Editing a minibinder against a Single Cache domain-containing protein

The target was a Single Cache domain-containing protein with the sequence: MTTRRNKWLSALLSGCAVLAVGTVQASSMVVSSEGAQAQISQQQQRVHQLLTKAVAHIRKNGPSAVNDFTHDPEFIDRDLYVYSLSPAGQMLSSGGWSAGLIGQNVLEETDDSGQPFFKQMLKKAKQDSEGSIEYYWFNPNDGQDEIKITYFEVVDGIVVAVGFFPGYPTEEQAKQMLELAVSEYFANPTLALRKFRNKQGEFRRQDQYVFVLDKAQRKVVLNPAFSENNDISVDDITDVQGQHFLRDMLEQASPNSIQAIDYWWLSPETRQVEHRRAFYQQVGDQVIAVGTNVFPGSEE

The starting minibinder had the sequence: MRSAREFAREVIEEFLRRLRAGGEDSREVAIEALQRLFDYSEGVSEREDLALVVLARPRITAILAGIPRDRVIEVAEEFLRHLR

Structure prediction before any mutation:
């Protein structure tokens, strides 16, 4: 299947409401980091429970039992379903819309970013017999292609998989947060900076947060990624590749357009190097920025 | 009044009838069918009944995901046989 998916349905299925701009209501756009992480952990537990159930089902009843994953409600947990692949990459069963791929070899299927995730999953399955993979997938709940995290296990040569949508924020949401941050700062800098510091506020959404640099002083005004003290020179900060990304942002920022820069940052929370993309714009002597994680396969 | 099984069958049967007849935009047909399932699911409290509605959705969303029309029809007909 190489045809492009139609994305216009997502607006209709999500039931997008036009929100009146008021005194208000930016808080409806923000999910707290603590609440979001707990929800992800709960979904991961549900995925593992369903995967364990599916694997046990095959062990008890033999390989043909994968056919039950397509139509048996016992293998549905709300939005979660089970699918299975042969070692050669044939779709054997699916409780999802990929039931339409049953009987086809899916090795060359790609997500919206061109990632051949089934092929990658099968490679991991041959090496480790279990694991996980992330890829873009059509989410029928809101009609958009979103990052899906899929866990899999090999049983009797069959790859059995269950995935979920963690609800990671998008680049479009990062740009929207930046636009709001610029507008708030232009109207009242002191109040805006107070809002940017609020851990439970509209300027924090999971891996997205506002940070602010001072062009004249060449210093970090506010950056939640630094645990203390904003008396940090932009010239002293590099990413793990040695890029002076904060300095570059100061030198390239414009009041007339949003610009972007990629950098590779060691997360104290995950202890992993994350590919970050910051969108930024100049407002007076300040550069206001919002960063977001870039996932594998989303770059091109 | 109507069971989830009967409702899901009705939605899928109407979806298939409209796809086979042609003359309409298949995406519009799918969106309307999905709306019916969504509206019904808001009133469903039983776990198995909700699972049946949830299973019906992907047979319809397959059109939107780019699965060929003939294949969508074939898969949806198989789903109907399991609803009996």
């Amino acid at each position: 299947m190489t045809t492009r998916r139609n994305k216009w349905l997502s607006a209709l299925l999500s039931g997008c409401a036009v929100l009146a701009v008021g005194t208000v209501q930016a808080s409806s756009m923000v999910v707290s980091s603590e609440g979001a992480q707990a929800q992800i952990s709960q979904q991961q537990q549900r995925v593992h429970q369903l995967l364990t159930k599916a694997v046990a089902h095959i062990r008890k009843n033999g390989p043909s039992a994968v056919n039950d994953f397509t139509h048996d409600p016992e293998f549905i947990d709300r939005d979660l379903y089970v699918y299975s692949l042969s070692p050669a990459g044939q779709m054997l069963s699916s409780g999802g819309w990929s039931a339409g791929l049953i009987g086809q070899n899916v090795l060359e299927e790609t997500d919206d970013s061109g990632q051949p995730f089934f092929k990658q999953m099968l490679k991991k399955a041959k090496q480790d017999s279990e694991g996980s993979i992330e890829y873009y997938w059509f989410n029928p709940n809101d009609g958009q292609d979103e990052i899906k995290i899929t866990y899999f296990e090999v049983v009797d040569g069959i790859v059995v998989a269950v995935g979920f949508f963690p609800g990671y924020p998008t680049e479009e949401q990062a740009k929207q947060m930046l636009e709001l941050a610029v507008s708030e700062y232009f109207a009242n800098p002191t109040l805006a900076l107070r809002k940017f510091r609020n851990k439970q506020g509209e300027f924090r959404r999971q891996d997205q947060y506002v940070f602010v640099l001072d062009k004249a002083q060449r210093k970090v005004v506010l950056n939640p990624a630094f645990s203390e003290n904003n008396d940090i020179s932009v010239d002293d900060i590099t990413d793990v590749q040695g890029q002076h990304f904060l300095r570059d942002m100061l030198e390239q920022a414009s009041p007339n357009s949003i610009q972007a820069i990629d950098y590779w940052w060691l997360s104290p929370e995950t202890r992993q190097v994350e590919h970050r993309r910051a969108f930024y714009q100049q407002v007076g002597d300040q550069v206001i920025a919002v960063g977001t994680n870039v996932f594998p396969g989303s770059e091109e | 009044m109507r069971s989830a099984r009967e409702f899901a069958r009705e939605v899928i049967e109407e979806f298939l009838r409209r796809l086979r007849a042609g003359g309409e935009d298949s995406r519009e047909v799918a969106i309307e069918a999905l709306q019916r399932l969504f509206d019904y699911s808001e009133g469903v409290s039983e776990r198995e009944d909700l699972a049946l509605v949830v299973l019906a959705r992907p047979r319809i969303t397959a059109i939107l995901a780019g699965i060929p029309r003939d294949r969508v029809i074939e898969v949806a007909e198989e789903f109907l046989r399991h609803l009996r």

All structures and binding outcomes described here were computed rather than measured.

1. The first step made the edit L64->K in the binder's third helix, where the leucine lay against target F138. The result was a predicted loss, and the starting design remained the current lead. The variant could not be placed on the target with confidence. A leucine suits the nonpolar surface of a phenylalanine ring, and lysine probably weakened that contact while bringing a charge to it.

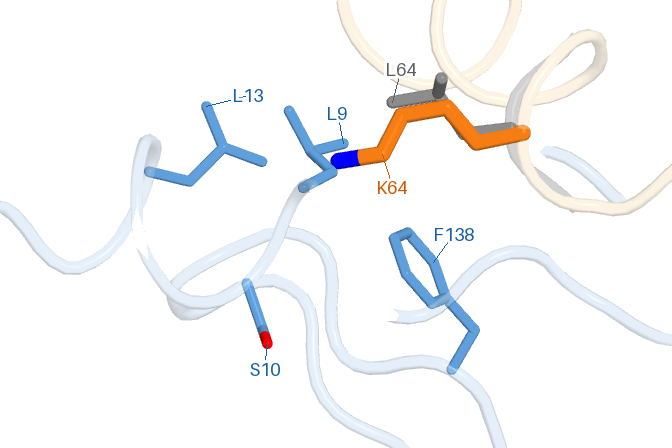
The edit L64->K, laid onto the earlier design's pose, with the old side chain in gray, the new one in orange and target L9, S10, L13 and F138 in blue. The close-ups each come from a single predicted structure, whose polar contacts are dashed; only those that persist from model to model count as bonds in the text.

2. Two edits in the third helix, A62->F and A65->Y, were made together. Binder A62 only grazed target W97, whereas A65 rested against it. The pair was predicted to destabilize the complex greatly and was dropped. No reliable binding geometry emerged. Aromatic rings may have been too bulky for the space beside the tryptophan, although this step could not separate the two edits.

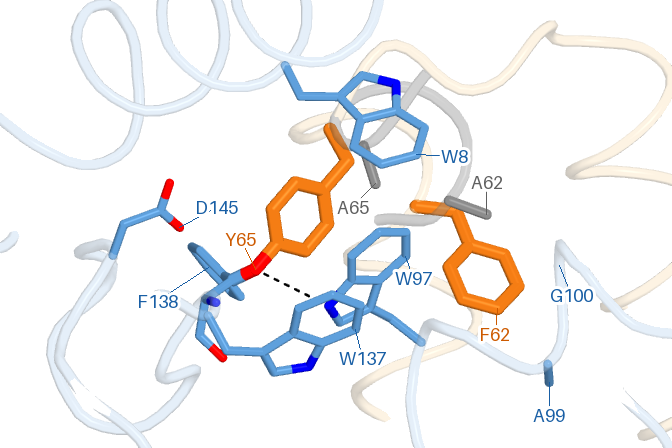
The edits A62->F and A65->Y, with target residues including W97, A99, G100 and F138.

3. The edit H82->Q changed a histidine in the binder's fourth helix that both hydrogen-bonded to target H71 and packed against it. A predicted loss followed, so the histidine stayed. The variant's position on the target was uncertain. Since glutamine can also form hydrogen bonds, the result suggested that the shape and packing of the histidine ring mattered here.

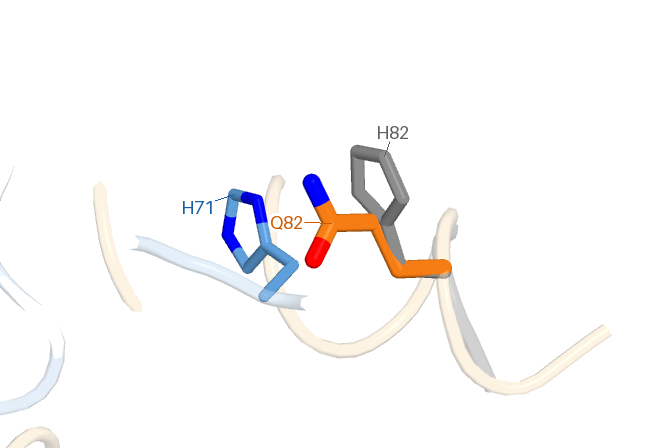
The edit H82->Q beside target H71, laid onto the earlier design's pose.

4. In the loop after the binder's third helix, G66->V replaced a glycine that had no persistent contact with the target. This edit was predicted to destabilize the complex and was not kept. It gave no dependable pose, and the contacts did not explain the loss. Glycine can adopt backbone angles that are unfavorable for valine, so the loop may have needed it to position the neighboring binder residues A65 and I67.

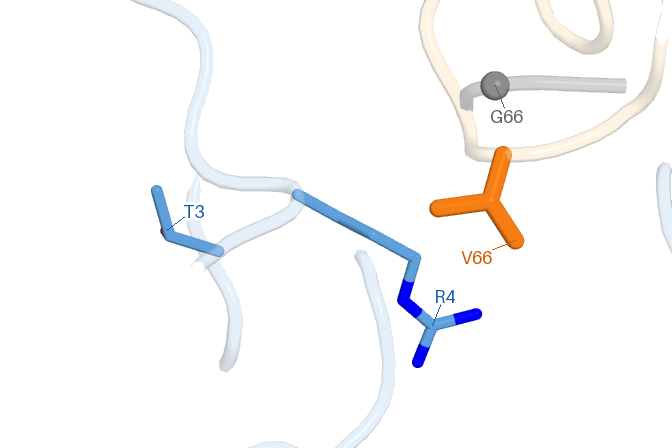
The edit G66->V, with target T3 and R4.

5. This step combined F38->M in the second helix with I63->R in the third. Neither original residue touched the target consistently. Together they produced a predicted gain, and the variant became the current lead. The new side chains made no steady target contacts either, but the pose shifted and binder F79 lost its contact with target H71. The benefit may have been indirect, perhaps through the arrangement of the binder's helices, and could not be assigned to either edit.

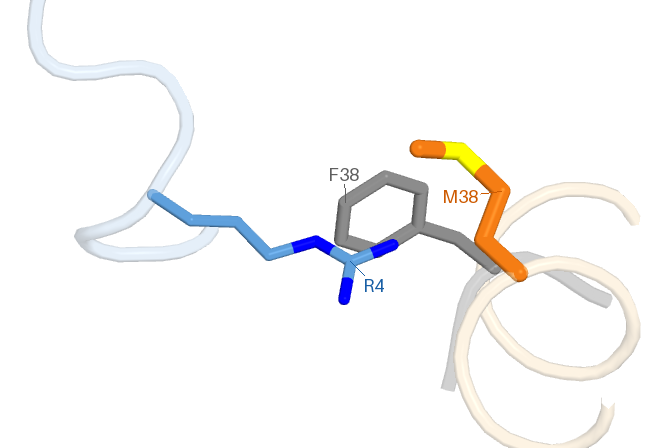
The edit F38->M, with target R4.

6. The edit E46->D shortened an acidic loop residue of the binder that had no regular partner on the target. Predicted binding was essentially unchanged, and the current lead was retained. Aspartate likewise stayed out of contact, which probably explained why an exchange that kept the charge mattered so little.

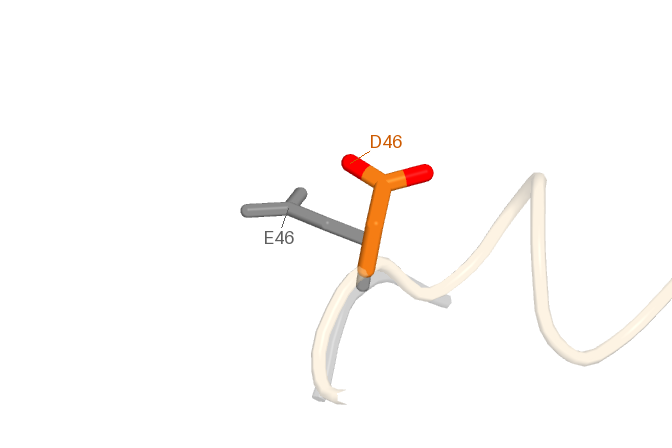
The edit E46->D, with no target residue near enough to be drawn.

7. The fourth helix received both R71->H and E78->N. Binder R71 had hydrogen-bonded to the backbone of target G100 and I102 and lain against G100, while binder E78 had touched target H71. The outcome was a large predicted loss, and both edits were discarded. The complex could no longer be modelled with confidence. Each replacement was shorter than the original and may have fallen short of its partner, but their separate effects were unresolved.

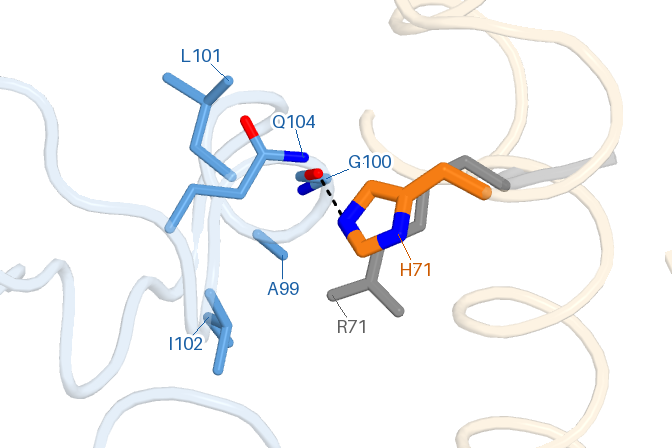
The edit R71->H, with target A99, G100, L101, I102 and Q104.

8. At the binder's C-terminus, R84->K replaced an arginine with no lasting target contact. The prediction was neutral, so the edit was not carried forward. Lysine found no steady partner, although binder E78 gained a hydrogen bond to target H71. Either basic residue appeared acceptable at the end of the chain, and the added bond brought no evident advantage.

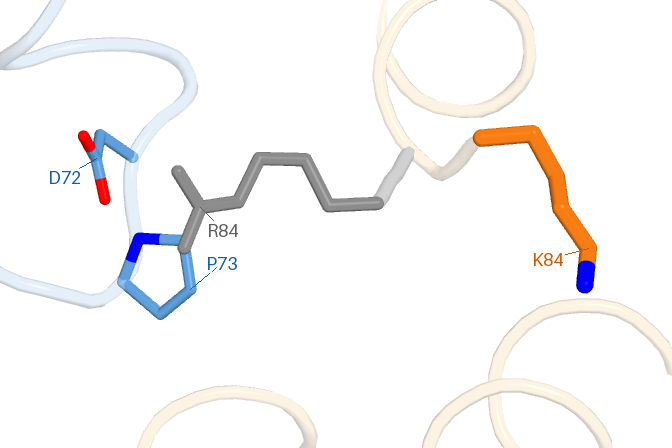
The edit R84->K, with target D72 and P73.

9. The edit A62->R altered a third-helix alanine that, in the current lead, sat against target W97. It was predicted to destabilize the complex severely and was rejected. No trustworthy pose was obtained. The likeliest reason was a lack of room for a long, charged side chain next to the tryptophan, a reading consistent with the earlier variant that carried phenylalanine here.

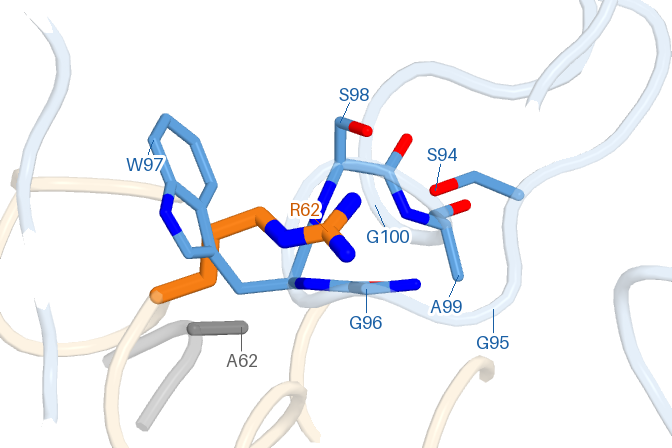
The edit A62->R, laid onto the earlier design's pose, with target residues S94 through G100.

10. In the binder's second helix, Q35->D replaced a glutamine that made no sustained contact with the target. There was no appreciable predicted change, and the current lead stood. The new aspartate touched target R4, and binder L34 gained a contact with target W8, while binder L55 lost one with target H71. An acid is a natural partner for arginine, but these changes may have offset one another or simply contributed little.

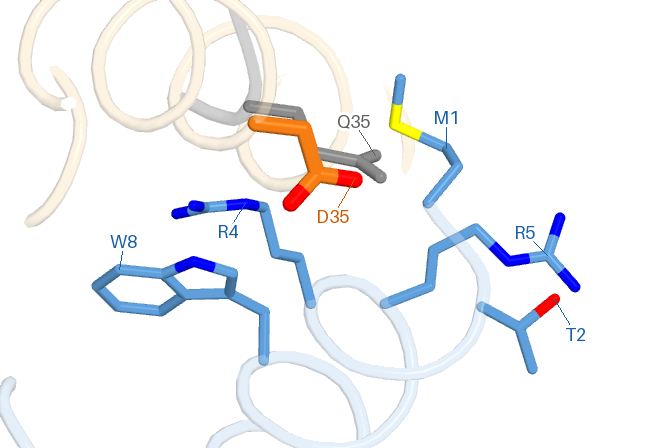
The edit Q35->D, with target residues including R4, R5 and W8.

11. The edit A65->E changed a third-helix alanine that nestled against target W97 and F138. A large predicted loss resulted, and alanine was retained. The variant had no well-defined placement. Glutamate would have put extra bulk and a negative charge against two aromatic side chains, where it probably could neither fit nor stay hydrated. Crowding could also account for the earlier variant with tyrosine at this position.

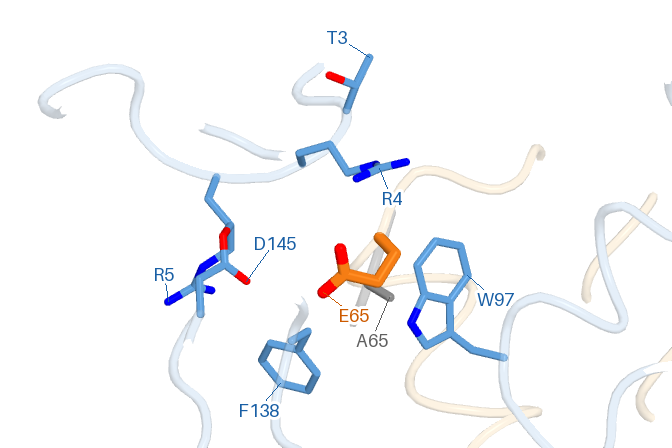
The edit A65->E, with target residues including W97, F138 and D145.

12. The edits R57->G and R59->I were made together in the third helix. Binder R57 had no steady target contact, whereas R59 hydrogen-bonded to the backbone of target T70. The combination was predicted to destabilize the complex strongly, and both arginines were kept. Its pose was too uncertain to interpret. An isoleucine side chain cannot donate hydrogen bonds, and glycine tends to weaken helices, so either edit or both could have been responsible.

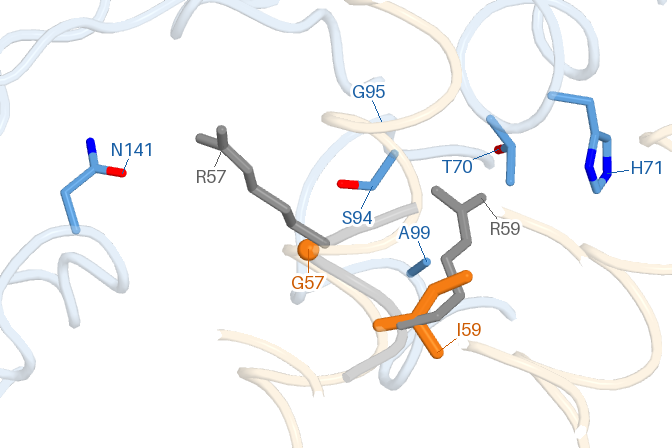
The edits R57->G and R59->I, laid onto the earlier design's pose, with target residues including T70, S94, G95 and N141.

13. The edit A62->G removed the binder methyl group that rested on target W97. This gave a predicted gain, and the variant became the current lead. Glycine only brushed W97, while binder R57 gained a hydrogen bond to target N141 and binder L55 lost its contact with target H71. Taken with the phenylalanine and arginine variants, the result suggested a very tight approach at position 62, where removing even a methyl group let the helix settle more favorably.

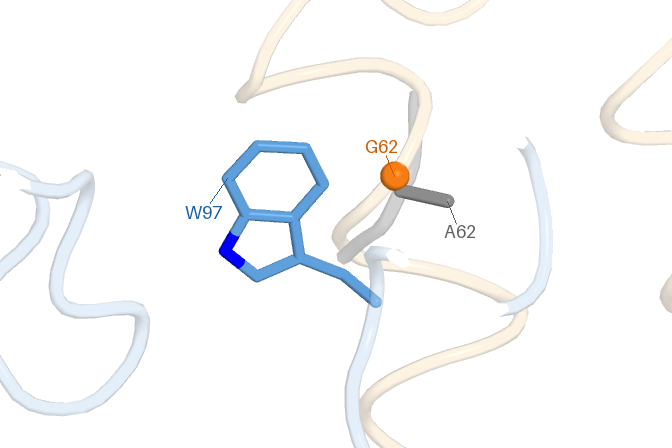
The edit A62->G beside target W97.

14. One turn earlier in the same helix, P58->N replaced a proline that lay against target G96 and W97. The edit was predicted to stabilize the complex greatly and was taken into the current lead. Asparagine kept the contact with G96 and hydrogen-bonded to the backbone of target G95. Binder L55 now touched G95 as well, and binder R59 gained hydrogen bonds to the backbone of target S94 and G96. Glycines leave their backbone accessible, which probably made a polar partner well suited to this stretch. Removing proline may also have eased strain in the helix.

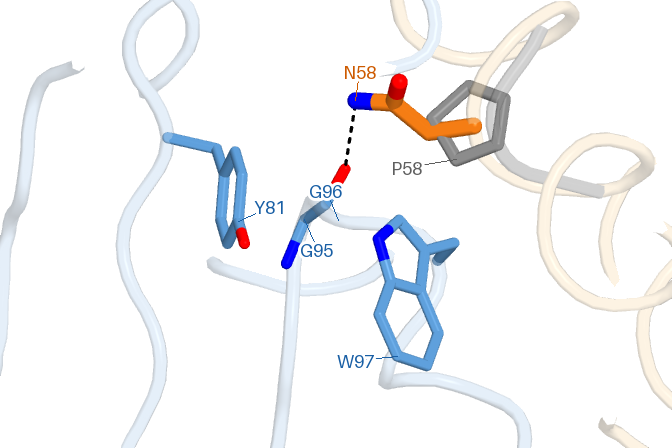
The edit P58->N, with target Y81, G95, G96 and W97.

15. Near the start of the third helix, L50->M exchanged a leucine that made only glancing contact with target R78. Predicted binding stayed about level, and the edit was set aside. Methionine lay more fully against R78, perhaps through its longer reach, while the hydrogen bond between binder H82 and target H71 disappeared. The two changes may have cancelled, or both may have been minor.

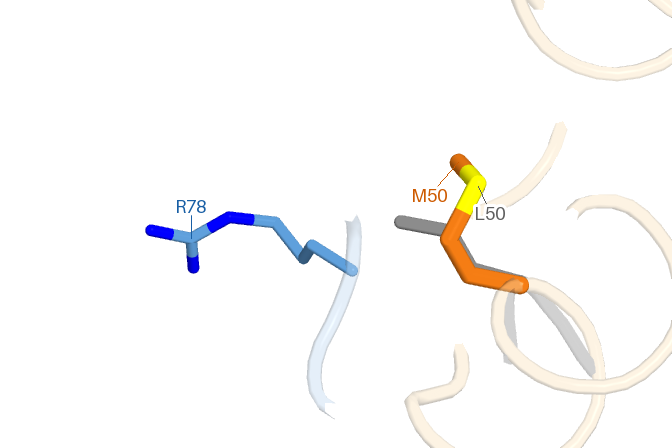
The edit L50->M beside target R78, with the old binder laid onto the new pose.

16. The edit R71->K replaced the fourth-helix arginine, which by now hydrogen-bonded to the backbone of target A99, G100 and I102 and rested on G100. Neither a gain nor a loss was predicted, and the current lead was kept. Lysine preserved the packing on G100 without the hydrogen bonds. Elsewhere, binder T61 lost its contacts with target W97 and F138, and binder R47 came close to the similarly charged target K53. These contacts did not explain the neutral outcome, but a long, basic side chain seemed sufficient here, so lost R71 hydrogen bonds alone were a doubtful explanation for step 7.

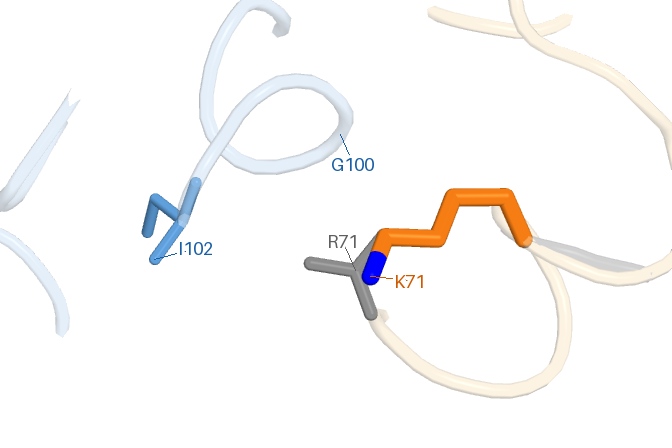
The edit R71->K beside target G100 and I102, with the old binder laid onto the new pose.

The best design was the one from step 14, which carried F38->M, P58->N, A62->G and I63->R. It showed a large predicted gain over the starting design, and its interface was modelled with confidence.

Its sequence was: MRSAREFAREVIEEFLRRLRAGGEDSREVAIEALQRLMDYSEGVSEREDLALVVLARNRITGRLAGIPRDRVIEVAEEFLRHLR

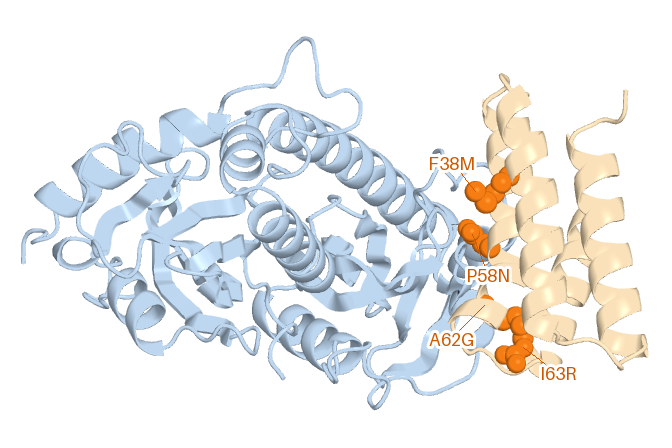
The whole final complex, with the target in pale blue, the binder in pale orange and the side chains that differ from the start as orange spheres.

The predictions favored a binder whose third helix lay close along target S94 to W97 and supplied hydrogen bonds to the backbone there. Asparagine at binder position 58 gave the largest predicted gain, accompanied by new backbone bonds from R59. Next to target W97, the preference was for very small side chains, with glycine at binder position 62 and alanine at 65, and leucine was preferred to lysine at 64, against target F138. Binder A51, L52, V54 and L55 formed a nonpolar patch over target P73 and I76, binder T61 and I67 met target W97, and binder R57 reached target N141, although none of these positions was tested alone.

In the fourth helix, the predictions favored a long, basic residue at 71 against target G100 and histidine at 82 against target H71, which binder E78 also touched. They argued against bulky or charged residues at binder positions 62 and 65, valine in place of loop G66, and the paired replacements tried at 57 and 59 and at 71 and 78. Conservative exchanges at the periphery made little predicted difference.